Point mutations in an antibody Fv directed at a Bullifex DUF2200 domain-containing protein

The surface covered by the antibody Fv on its target, a DUF2200 domain-containing protein from Bullifex, consisted of a loop and the helical segments around it, with a mixture of nonpolar, polar and charged side chains. All structures and outcomes described here were predicted by a model, and none was measured experimentally.

Target sequence: MDMEKLFNFKLSKIYPLLVAKAQKKNRSEEEVIACIIWLTGYDEEKIKNILLSDITYKDFFVNAPCMNEKRYLVKGSICGIKIEAIEDPIYKDIRILDKLIDDLAKGKSLEKLLP

Starting Fv: VH: DVQLQESGPSLVKPSQTLSLTCSVTGDTKLVKVLSWIRKFPGNRLEYMGFVNQFDVTFYNPSLKSRISITRDTSKNQYYLDLNSVTTEDTATYYCANKSLDYWGQGTLVTVSA VL: DIVLTQSPATLSVTPGNSVSLSCRASQSVYKQLHWYQQKSHESPRLLIKYAKKLESGIPSRFSGSGSGTDFTLSINSVETEDFGMYFCQQGLSSPFTFGGGTKLEIK

Here is the predicted structure of the unmutated complex.
């Protein structure tokens, strides 16, 4: 998927896909929210409120209150893309979230996933 | 193209609240998150905090409960309040977007008895 | 907080010569390091984003390099309008922090 196209998707359309991926493997929406909180610094109430808006995926990250300084410890590939090789910082943050949810769905505990 | 402009008093007495306004004109959609930065005498820069489109704030812990950043989207204005000021708060105050590529001109605020 | 240490504090140069300014971070900031110029009586001006990406409108004599903890801003053939303060800034984590600056002055 083109980076600019991904940036312009509404968060409200992306979020359910992340939750569905986790729930298919018996992980909870609350665990997906925990990954988002860890990555972005939003609290749960604010995430739920923002999901009612038309915010784009890019702007969700632009508006993030406190991106986690350890986020670049997340490594590996997602959707055939090696995270470490991504140059655009917003695109990298998006794919870091994808990797967190993918690892969650593969059974990794939150403790190991979110150092 | 976007323009940011700080305004407010140039002199504030110790223990008072410093209140500044940042007015955003032009292509205001380029400024989605508004930051405040200050430059002390001696050229030290300090990132103070921001407010985003959802009124969520980040404040530098060094400023703790002294700082408040708010906005009025209908006016494209953003506000900085810094309470209980001392002479150590004398600085040039700037507003900028989050990525710090659009800056206002800055306004010097002197805190003096 | 992530501490950025700039060196030298002052750099005297004859126009036409080339210079390099150093910024070192107390921990890895990956490529989240930005460079600003501030001339007398002006606001800071973004020169380089993400260690090496030159901003639109900035002369090509400016370049950046590095990643992790060690970063360099290079000015090839310094011009008289280049004199002023140069600051690095990390954007990895809040609060964002700035280096103490390097003053570039005429020799």
């Amino acid at each position: 998927m083109d980076m600019e196209k991904l940036f312009n998707f509404k968060l409200s359309k992306i979020y359910p896909l992340l939750v569905a991926k986790a729930q298919k493997k018996n992980r909870s929406e609350e665990e997906v929210i925990a990954c988002i909180i860890w990555l972005t610094g939003y609290d749960e109430e604010k995430i739920k409120n923002i999901l009612l808006s038309d915010i784009t995926y890019k702007d969700f990250f632009v508006n993030a209150p406190c991106m986690n300084e350890k986020r670049y410890l997340v490594k590996g590939s997602i959707c055939g893309i090696k995270i470490e090789a991504i140059e655009d910082p917003i695109y990298k943050d998006i794919r870091i979230l994808d990797k967190l949810i993918d690892d969650l769905a593969k059974g990794k505990s939150l403790e190991k996933l979110l150092p | 193209d976007v323009q940011l402009q700080e305004s407010g008093p140039s002199l504030v007495k110790p223990s008072q609240t410093l209140s500044l306004t940042c007015s955003v004109t032009g292509d205001t959609k380029l400024v989605k998150v508004l930051s405040w930065i200050r430059k002390f005498p001696g050229n030290r820069l300090e990132y103070m905090g921001f407010v985003n489109q959802f009124d969520v704030t980040f404040y530098n812990p060094s400023l703790k409960s002294r700082i408040s950043i708010t906005r009025d989207t209908s006016k494209n204005q953003y506000y900085l309040d810094l309470n209980s000021v001392t002479t150590e708060d004398t600085a040039t105050y700037y507003c900028a977007n989050k990525s710090l590529d659009y800056w206002g001109q800055g306004t010097l605020v002197t805190v003096s008895a | 907080d992530i501490v950025l240490t700039q060196s030298p504090a002052t750099l005297s140069v004859t126009p036409g010569n080339s210079v390099s300014l150093s910024c070192r971070a107390s921990q890895s900031v990956y490529k989240q390091l930005h460079w600003y110029q501030q001339k007398s009586h002006e606001s800071p001006r973004l020169l380089i984003k993400y260690a090496k990406k030159l901003e639109s409108g900035i002369p090509s004599r400016f370049s950046g390099s590095g990643s992790g903890t060690d970063f360099t801003l290079s000015i090839n053939s310094v011009e008289t309008e280049d004199f002023g303060m140069y600051f690095c800034q990390q954007g990895l984590s809040s609060p964002f922090t700035f280096g103490g600056g390097t003053k570039l002055e005429i020799k």

Residues were numbered sequentially along each chain, not by an antibody convention. At the start, the heavy chain covered target residues from K46 to P65, and the light chain met target E69, R71, Y72, E87 and P89. Each trial made one mutation in the best design so far, called the incumbent, and was compared with it.

Trial 1. Light-chain S94→P altered a CDR-L3 serine that grazed target P65 and C66. The variant ranked far lower, and the starting design remained the incumbent. No reliable binding geometry emerged. Proline lacks both a hydroxyl and a backbone NH, and its ring may have forced an unsuitable shape on CDR-L3.

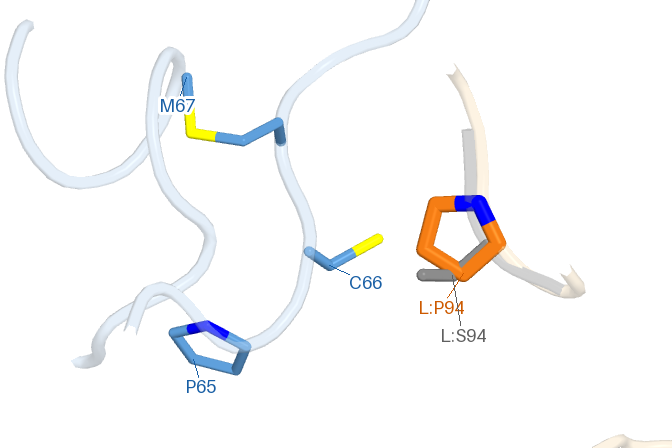
Light-chain S94→P overlaid on the earlier pose beside target P65, C66 and M67, with the old side chain in gray, the new one in orange and target residues in blue. Throughout, dashed lines are the polar contacts of just the one model drawn; the description keeps to bonds found in a majority of the models.

Trial 2. Heavy-chain Q53→A shortened a CDR-H2 glutamine that lay against target N63 and hydrogen-bonded to it through both side chain and backbone. The ranking was essentially unchanged, and glutamine was kept. Alanine preserved the backbone hydrogen bond, which suggested that the side-chain contacts added little.

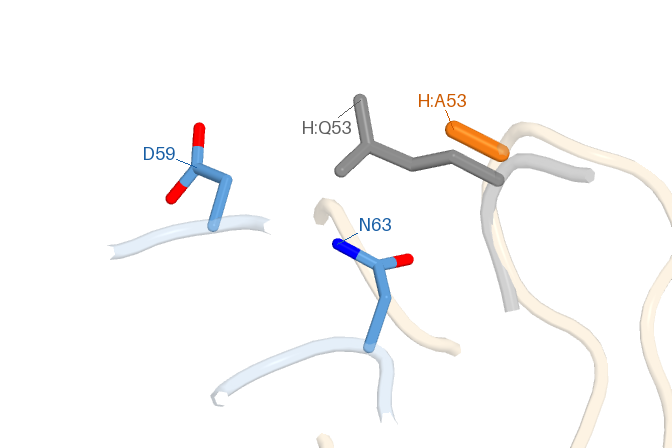
Heavy-chain Q53→A with target D59 and N63.

Trial 3. Light-chain Y30→D replaced a CDR-L1 tyrosine that rested on target Y72. The mutation was predicted to improve binding and was carried forward. Aspartate still touched Y72 and added a salt bridge to target K92. The gain probably came from pairing with this nearby positive charge, which the neutral tyrosine could not balance.

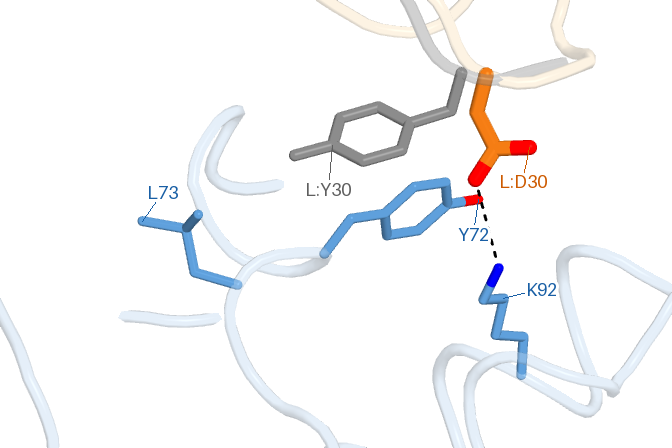
Light-chain Y30→D with target Y72, L73 and K92.

Trial 4. Light-chain Q27→R changed a CDR-L1 glutamine that only just reached target E69. This variant ranked higher and became the incumbent. Arginine formed a salt bridge with E69, its length and positive charge apparently turning a marginal contact into a useful one.

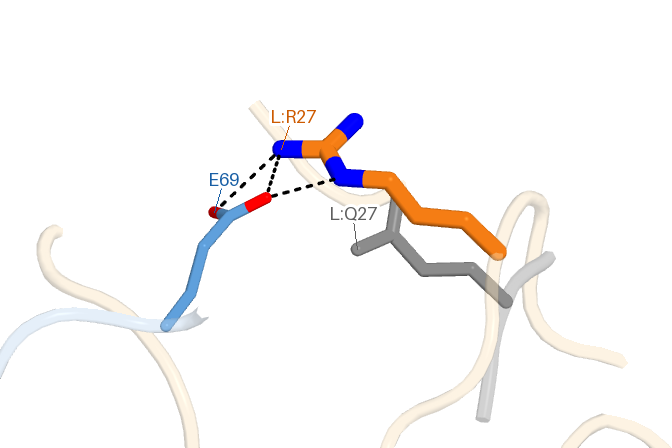
Light-chain Q27→R with target E69.

Trial 5. Heavy-chain F54→I exchanged a CDR-H2 phenylalanine nestled against target I50, S53, I55 and N63. Binding was predicted to weaken greatly, and the mutation was discarded. Isoleucine retained only the contact with I50. Although hydrophobic, its branched side chain seemed unable to span the patch covered by the flat ring.

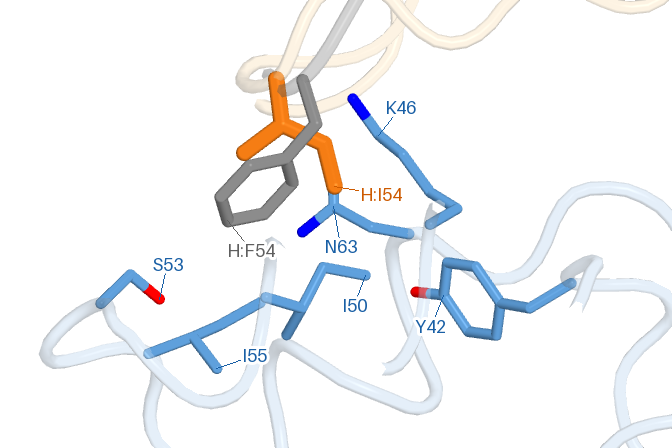
Heavy-chain F54→I with target Y42, K46, I50, S53, I55 and N63.

Trial 6. Heavy-chain N52→Q lengthened a CDR-H2 asparagine that sat against target N63 and hydrogen-bonded to its backbone. The change was predicted to destabilize the complex severely and was not kept. The Fv could no longer be placed with confidence. Because the amide was conserved, the extra methylene may have pushed it out of position for the hydrogen bond.

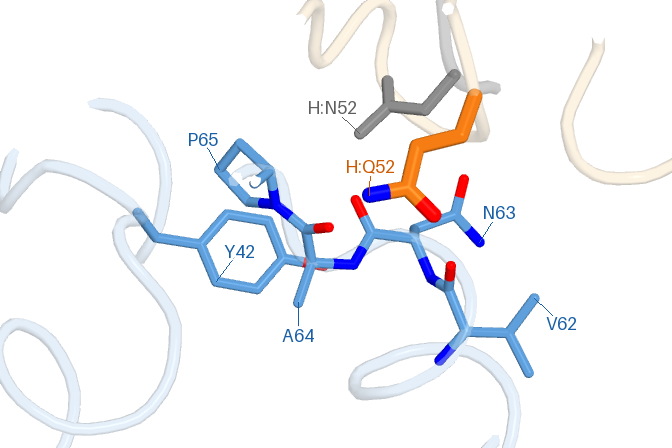
Heavy-chain N52→Q overlaid on the earlier pose, with target Y42 and V62 to P65.

Trial 7. Heavy-chain F54→V put a small aliphatic residue in place of the ring that contacted target I50, S53, I55 and N63. The variant ranked far below the incumbent, which stood. Valine touched target K46 and I50 and made a hydrogen bond to K46 through its own backbone. As with isoleucine, losing the rest of the patch was the likely cost, and the new contacts did not compensate.

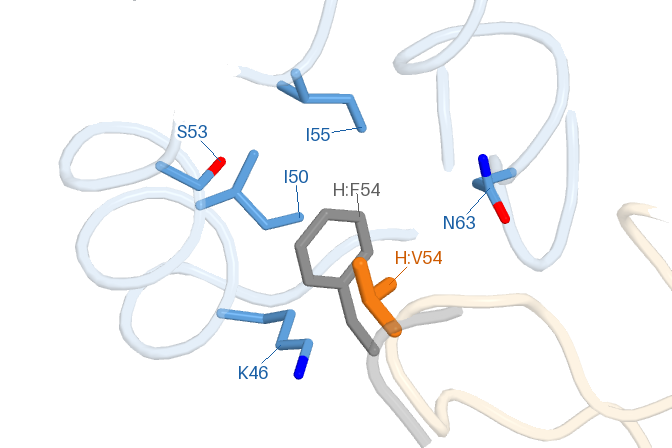
Heavy-chain F54→V with target K46, I50, S53, I55 and N63.

Trial 8. Heavy-chain N52→D substituted a carboxylate for the amide that bonded to the backbone of target N63. This was predicted to impair binding sharply, so asparagine stayed. The model gave no dependable arrangement of the complex. Aspartate has nearly the same size but is charged and lacks a side-chain hydrogen-bond donor, suggesting that chemistry mattered here as well as length.

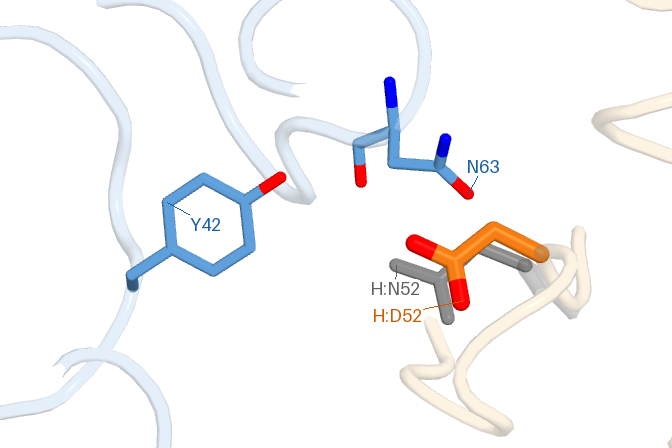
Heavy-chain N52→D overlaid on the earlier pose, with target Y42 and N63.

Trial 9. Heavy-chain K98→I replaced a CDR-H3 lysine that hydrogen-bonded to the backbone of target V62 and A64. The design ranked far lower and was dropped. The Fv adopted a different pose, in which isoleucine merely brushed target Q23 and N26. Lysine's ammonium group suits exposed backbone carbonyls, and it had probably helped hold the Fv at the original site.

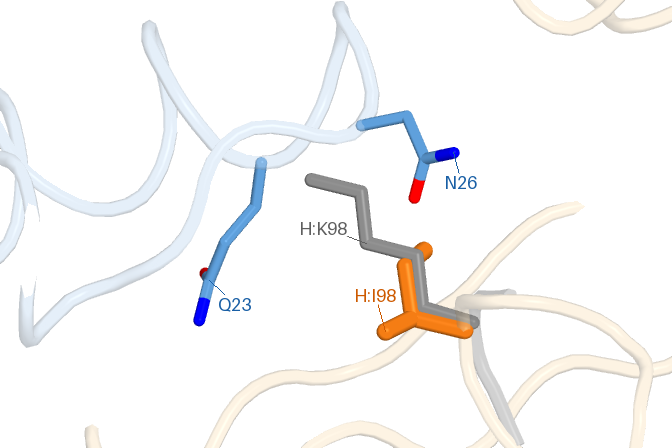
Heavy-chain K98→I with target Q23 and N26, the earlier binder overlaid on the variant's pose.

Trial 10. Heavy-chain F50→L reduced a CDR-H2 side chain that leaned on target P65. The mutation was predicted to strengthen binding and joined the incumbent. Leucine kept the P65 contact, while heavy-chain F58 newly met target P65 and C66, and light-chain S94 gained a hydrogen bond to the P65 backbone. Light-chain S93 lost its hydrogen bond to target E69. The smaller residue may have let its neighbours settle closer around the target loop.

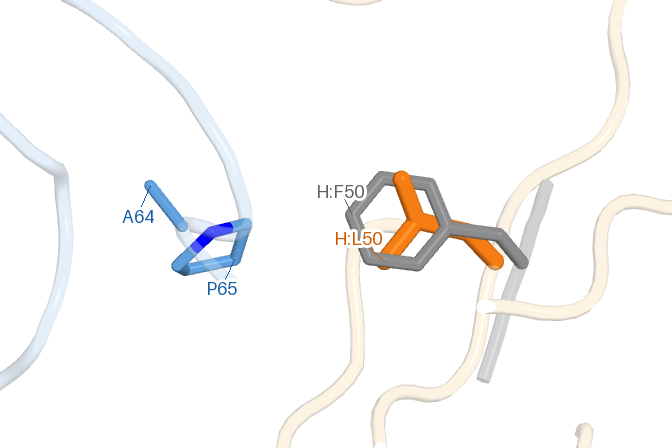
Heavy-chain F50→L with target A64 and P65.

Trial 11. Light-chain L92→E changed a CDR-L3 leucine that lay against target E69 and Y72 and whose backbone hydrogen-bonded to target R71. A large destabilization of the complex was predicted, and leucine was retained. The variant's placement was too uncertain to assign contacts. Glutamate plausibly gave up nonpolar packing on Y72 while bringing a like charge close to E69.

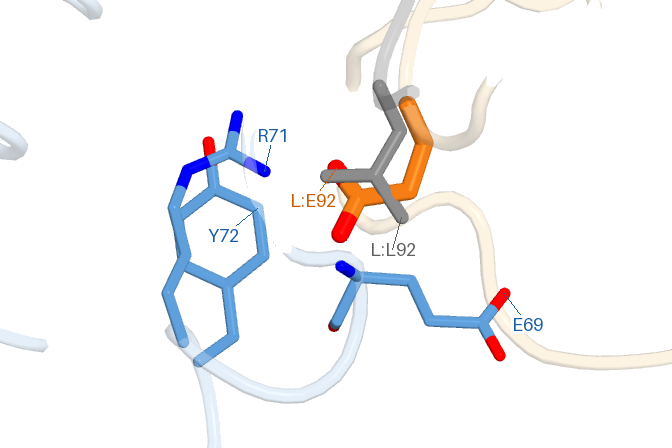
Light-chain L92→E with target E69, R71 and Y72.

Trial 12. Light-chain S94→I replaced the serine that now hydrogen-bonded to the backbone of target P65 and touched target C66. The variant ranked much lower and was set aside. Isoleucine kept the C66 contact but not the hydrogen bond, and heavy-chain F58 lost contact with P65, although light-chain S93 regained its bond to target E69. Together with the proline result, this suggested that the position suited a small polar residue.

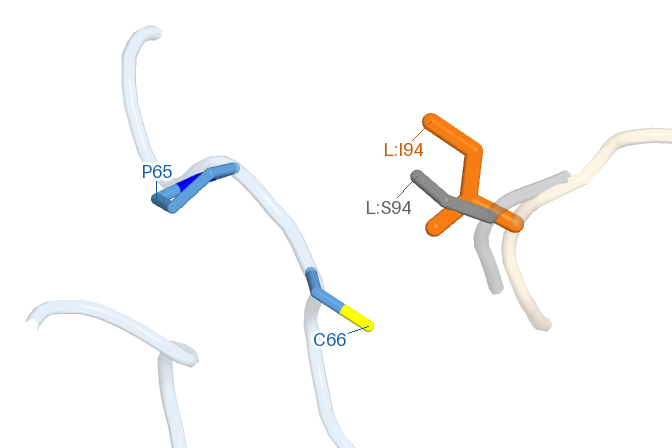
Light-chain S94→I with target P65 and C66.

Trial 13. Heavy-chain T57→S removed a methyl group from a CDR-H2 threonine in only glancing contact with target P65. The mutation was predicted to weaken binding greatly and was not adopted. No trustworthy pose was obtained. The contacts did not explain so large an effect, though threonine may have supported the shape of CDR-H2.

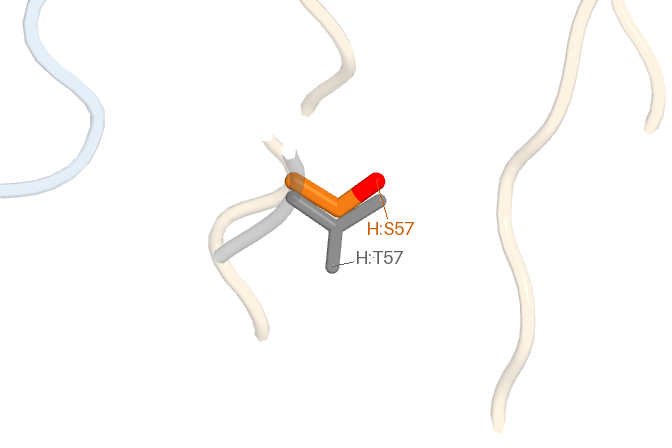
Heavy-chain T57→S overlaid on the earlier pose, with no target residue near enough to be drawn.

Trial 14. Heavy-chain K32→Y exchanged a CDR-H1 lysine that lay along target D59 and formed a salt bridge with it. The design ranked far lower, leaving the incumbent in place. Tyrosine contacted target V62 instead, and heavy-chain Q53 lost a hydrogen bond to target N63. Since that glutamine's side chain had appeared dispensable in trial 2, the missing salt bridge was the likelier cause.

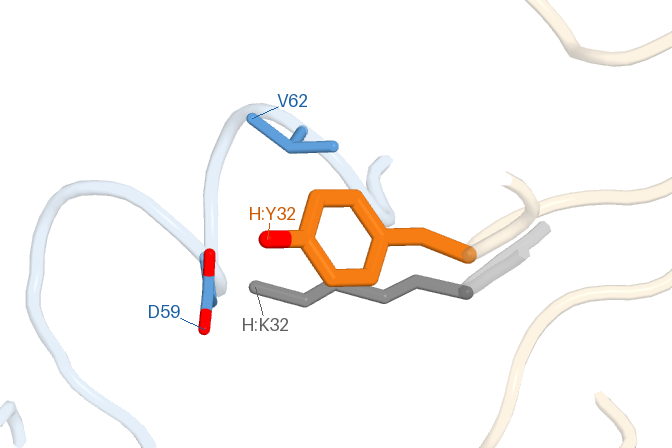
Heavy-chain K32→Y with target D59 and V62.

Trial 15. Heavy-chain N52→Y introduced an aromatic ring where asparagine touched target N63 and bonded to its backbone. Binding was predicted to be badly impaired, and the incumbent was unchanged. The model did not settle on a credible complex. The ring was probably too bulky, and all three substitutions here pointed to a need for a short, neutral amide.

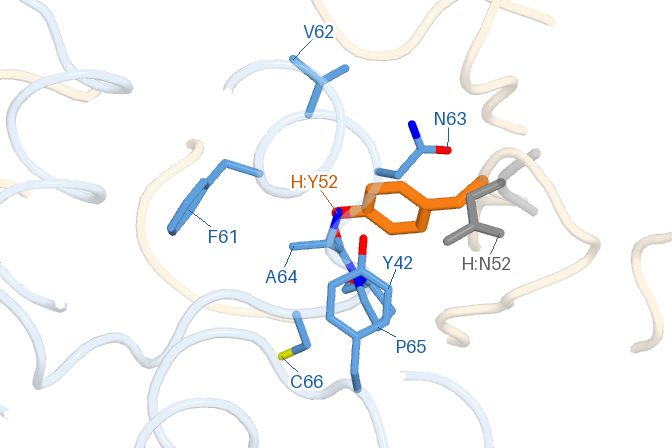
Heavy-chain N52→Y overlaid on the earlier pose, with target Y42 and F61 to C66.

Trial 16. Heavy-chain K98→M placed an uncharged, flexible side chain where lysine bonded to the backbone of target V62 and A64. The mutation was predicted to destabilize the complex strongly and was rejected. The binding mode could not be established. Methionine approximates lysine's shape but, like isoleucine, cannot donate those hydrogen bonds, which implicated the ammonium group.

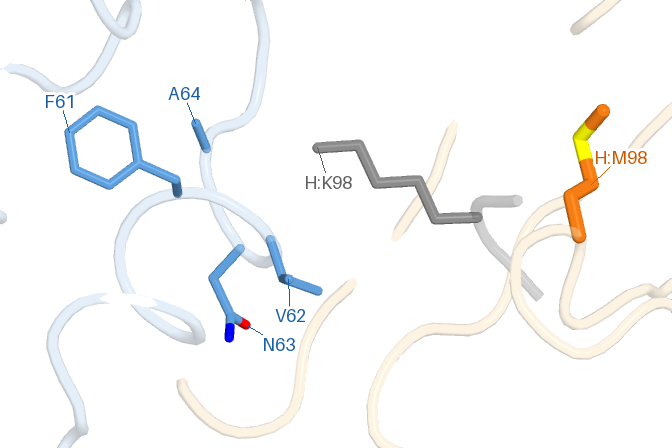
Heavy-chain K98→M overlaid on the earlier pose, with target F61 to A64.

The best design combined light-chain Y30→D and Q27→R with heavy-chain F50→L. It ranked far higher than the starting Fv, and its interface was predicted with confidence.

Final Fv: VH: DVQLQESGPSLVKPSQTLSLTCSVTGDTKLVKVLSWIRKFPGNRLEYMGLVNQFDVTFYNPSLKSRISITRDTSKNQYYLDLNSVTTEDTATYYCANKSLDYWGQGTLVTVSA VL: DIVLTQSPATLSVTPGNSVSLSCRASRSVDKQLHWYQQKSHESPRLLIKYAKKLESGIPSRFSGSGSGTDFTLSINSVETEDFGMYFCQQGLSSPFTFGGGTKLEIK

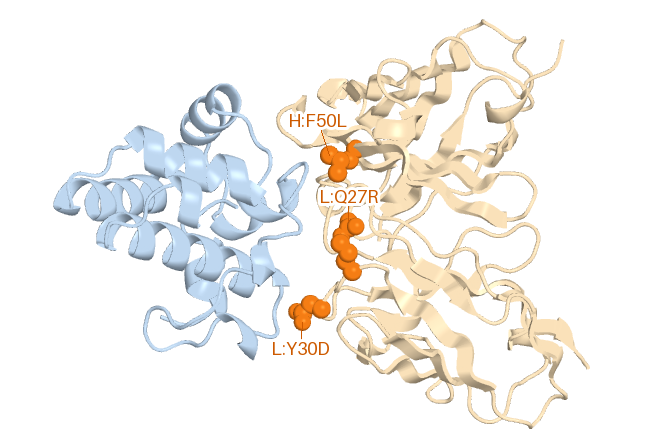
The whole final complex, with the target in pale blue, the Fv in pale orange and the side chains that differ from the start as orange spheres.

The predictions favored a binder fitted closely around target V62 to C66. Hydrogen bonds to that backbone came from a short amide at heavy-chain N52, an ammonium group at heavy-chain K98 and a small hydroxyl residue at light-chain S94. The preferred packing used an aromatic ring at heavy-chain F54 across target I50 and I55, leucine rather than phenylalanine at heavy-chain position 50 against target P65, and nonpolar light-chain L92 against target Y72. Around this centre, the predictions favored complementary charges: heavy-chain K32 for target D59, light-chain R27 for target E69 and light-chain D30 for target K92. Heavy-chain Q53 tolerated alanine. The changes to avoid, by the same predictions, were altering the side chains that bonded to the target backbone, trading heavy-chain F54 for a smaller branched residue, removing the positive charge opposite target D59, placing an acid beside target E69 and, for unclear reasons, trimming heavy-chain T57 to serine.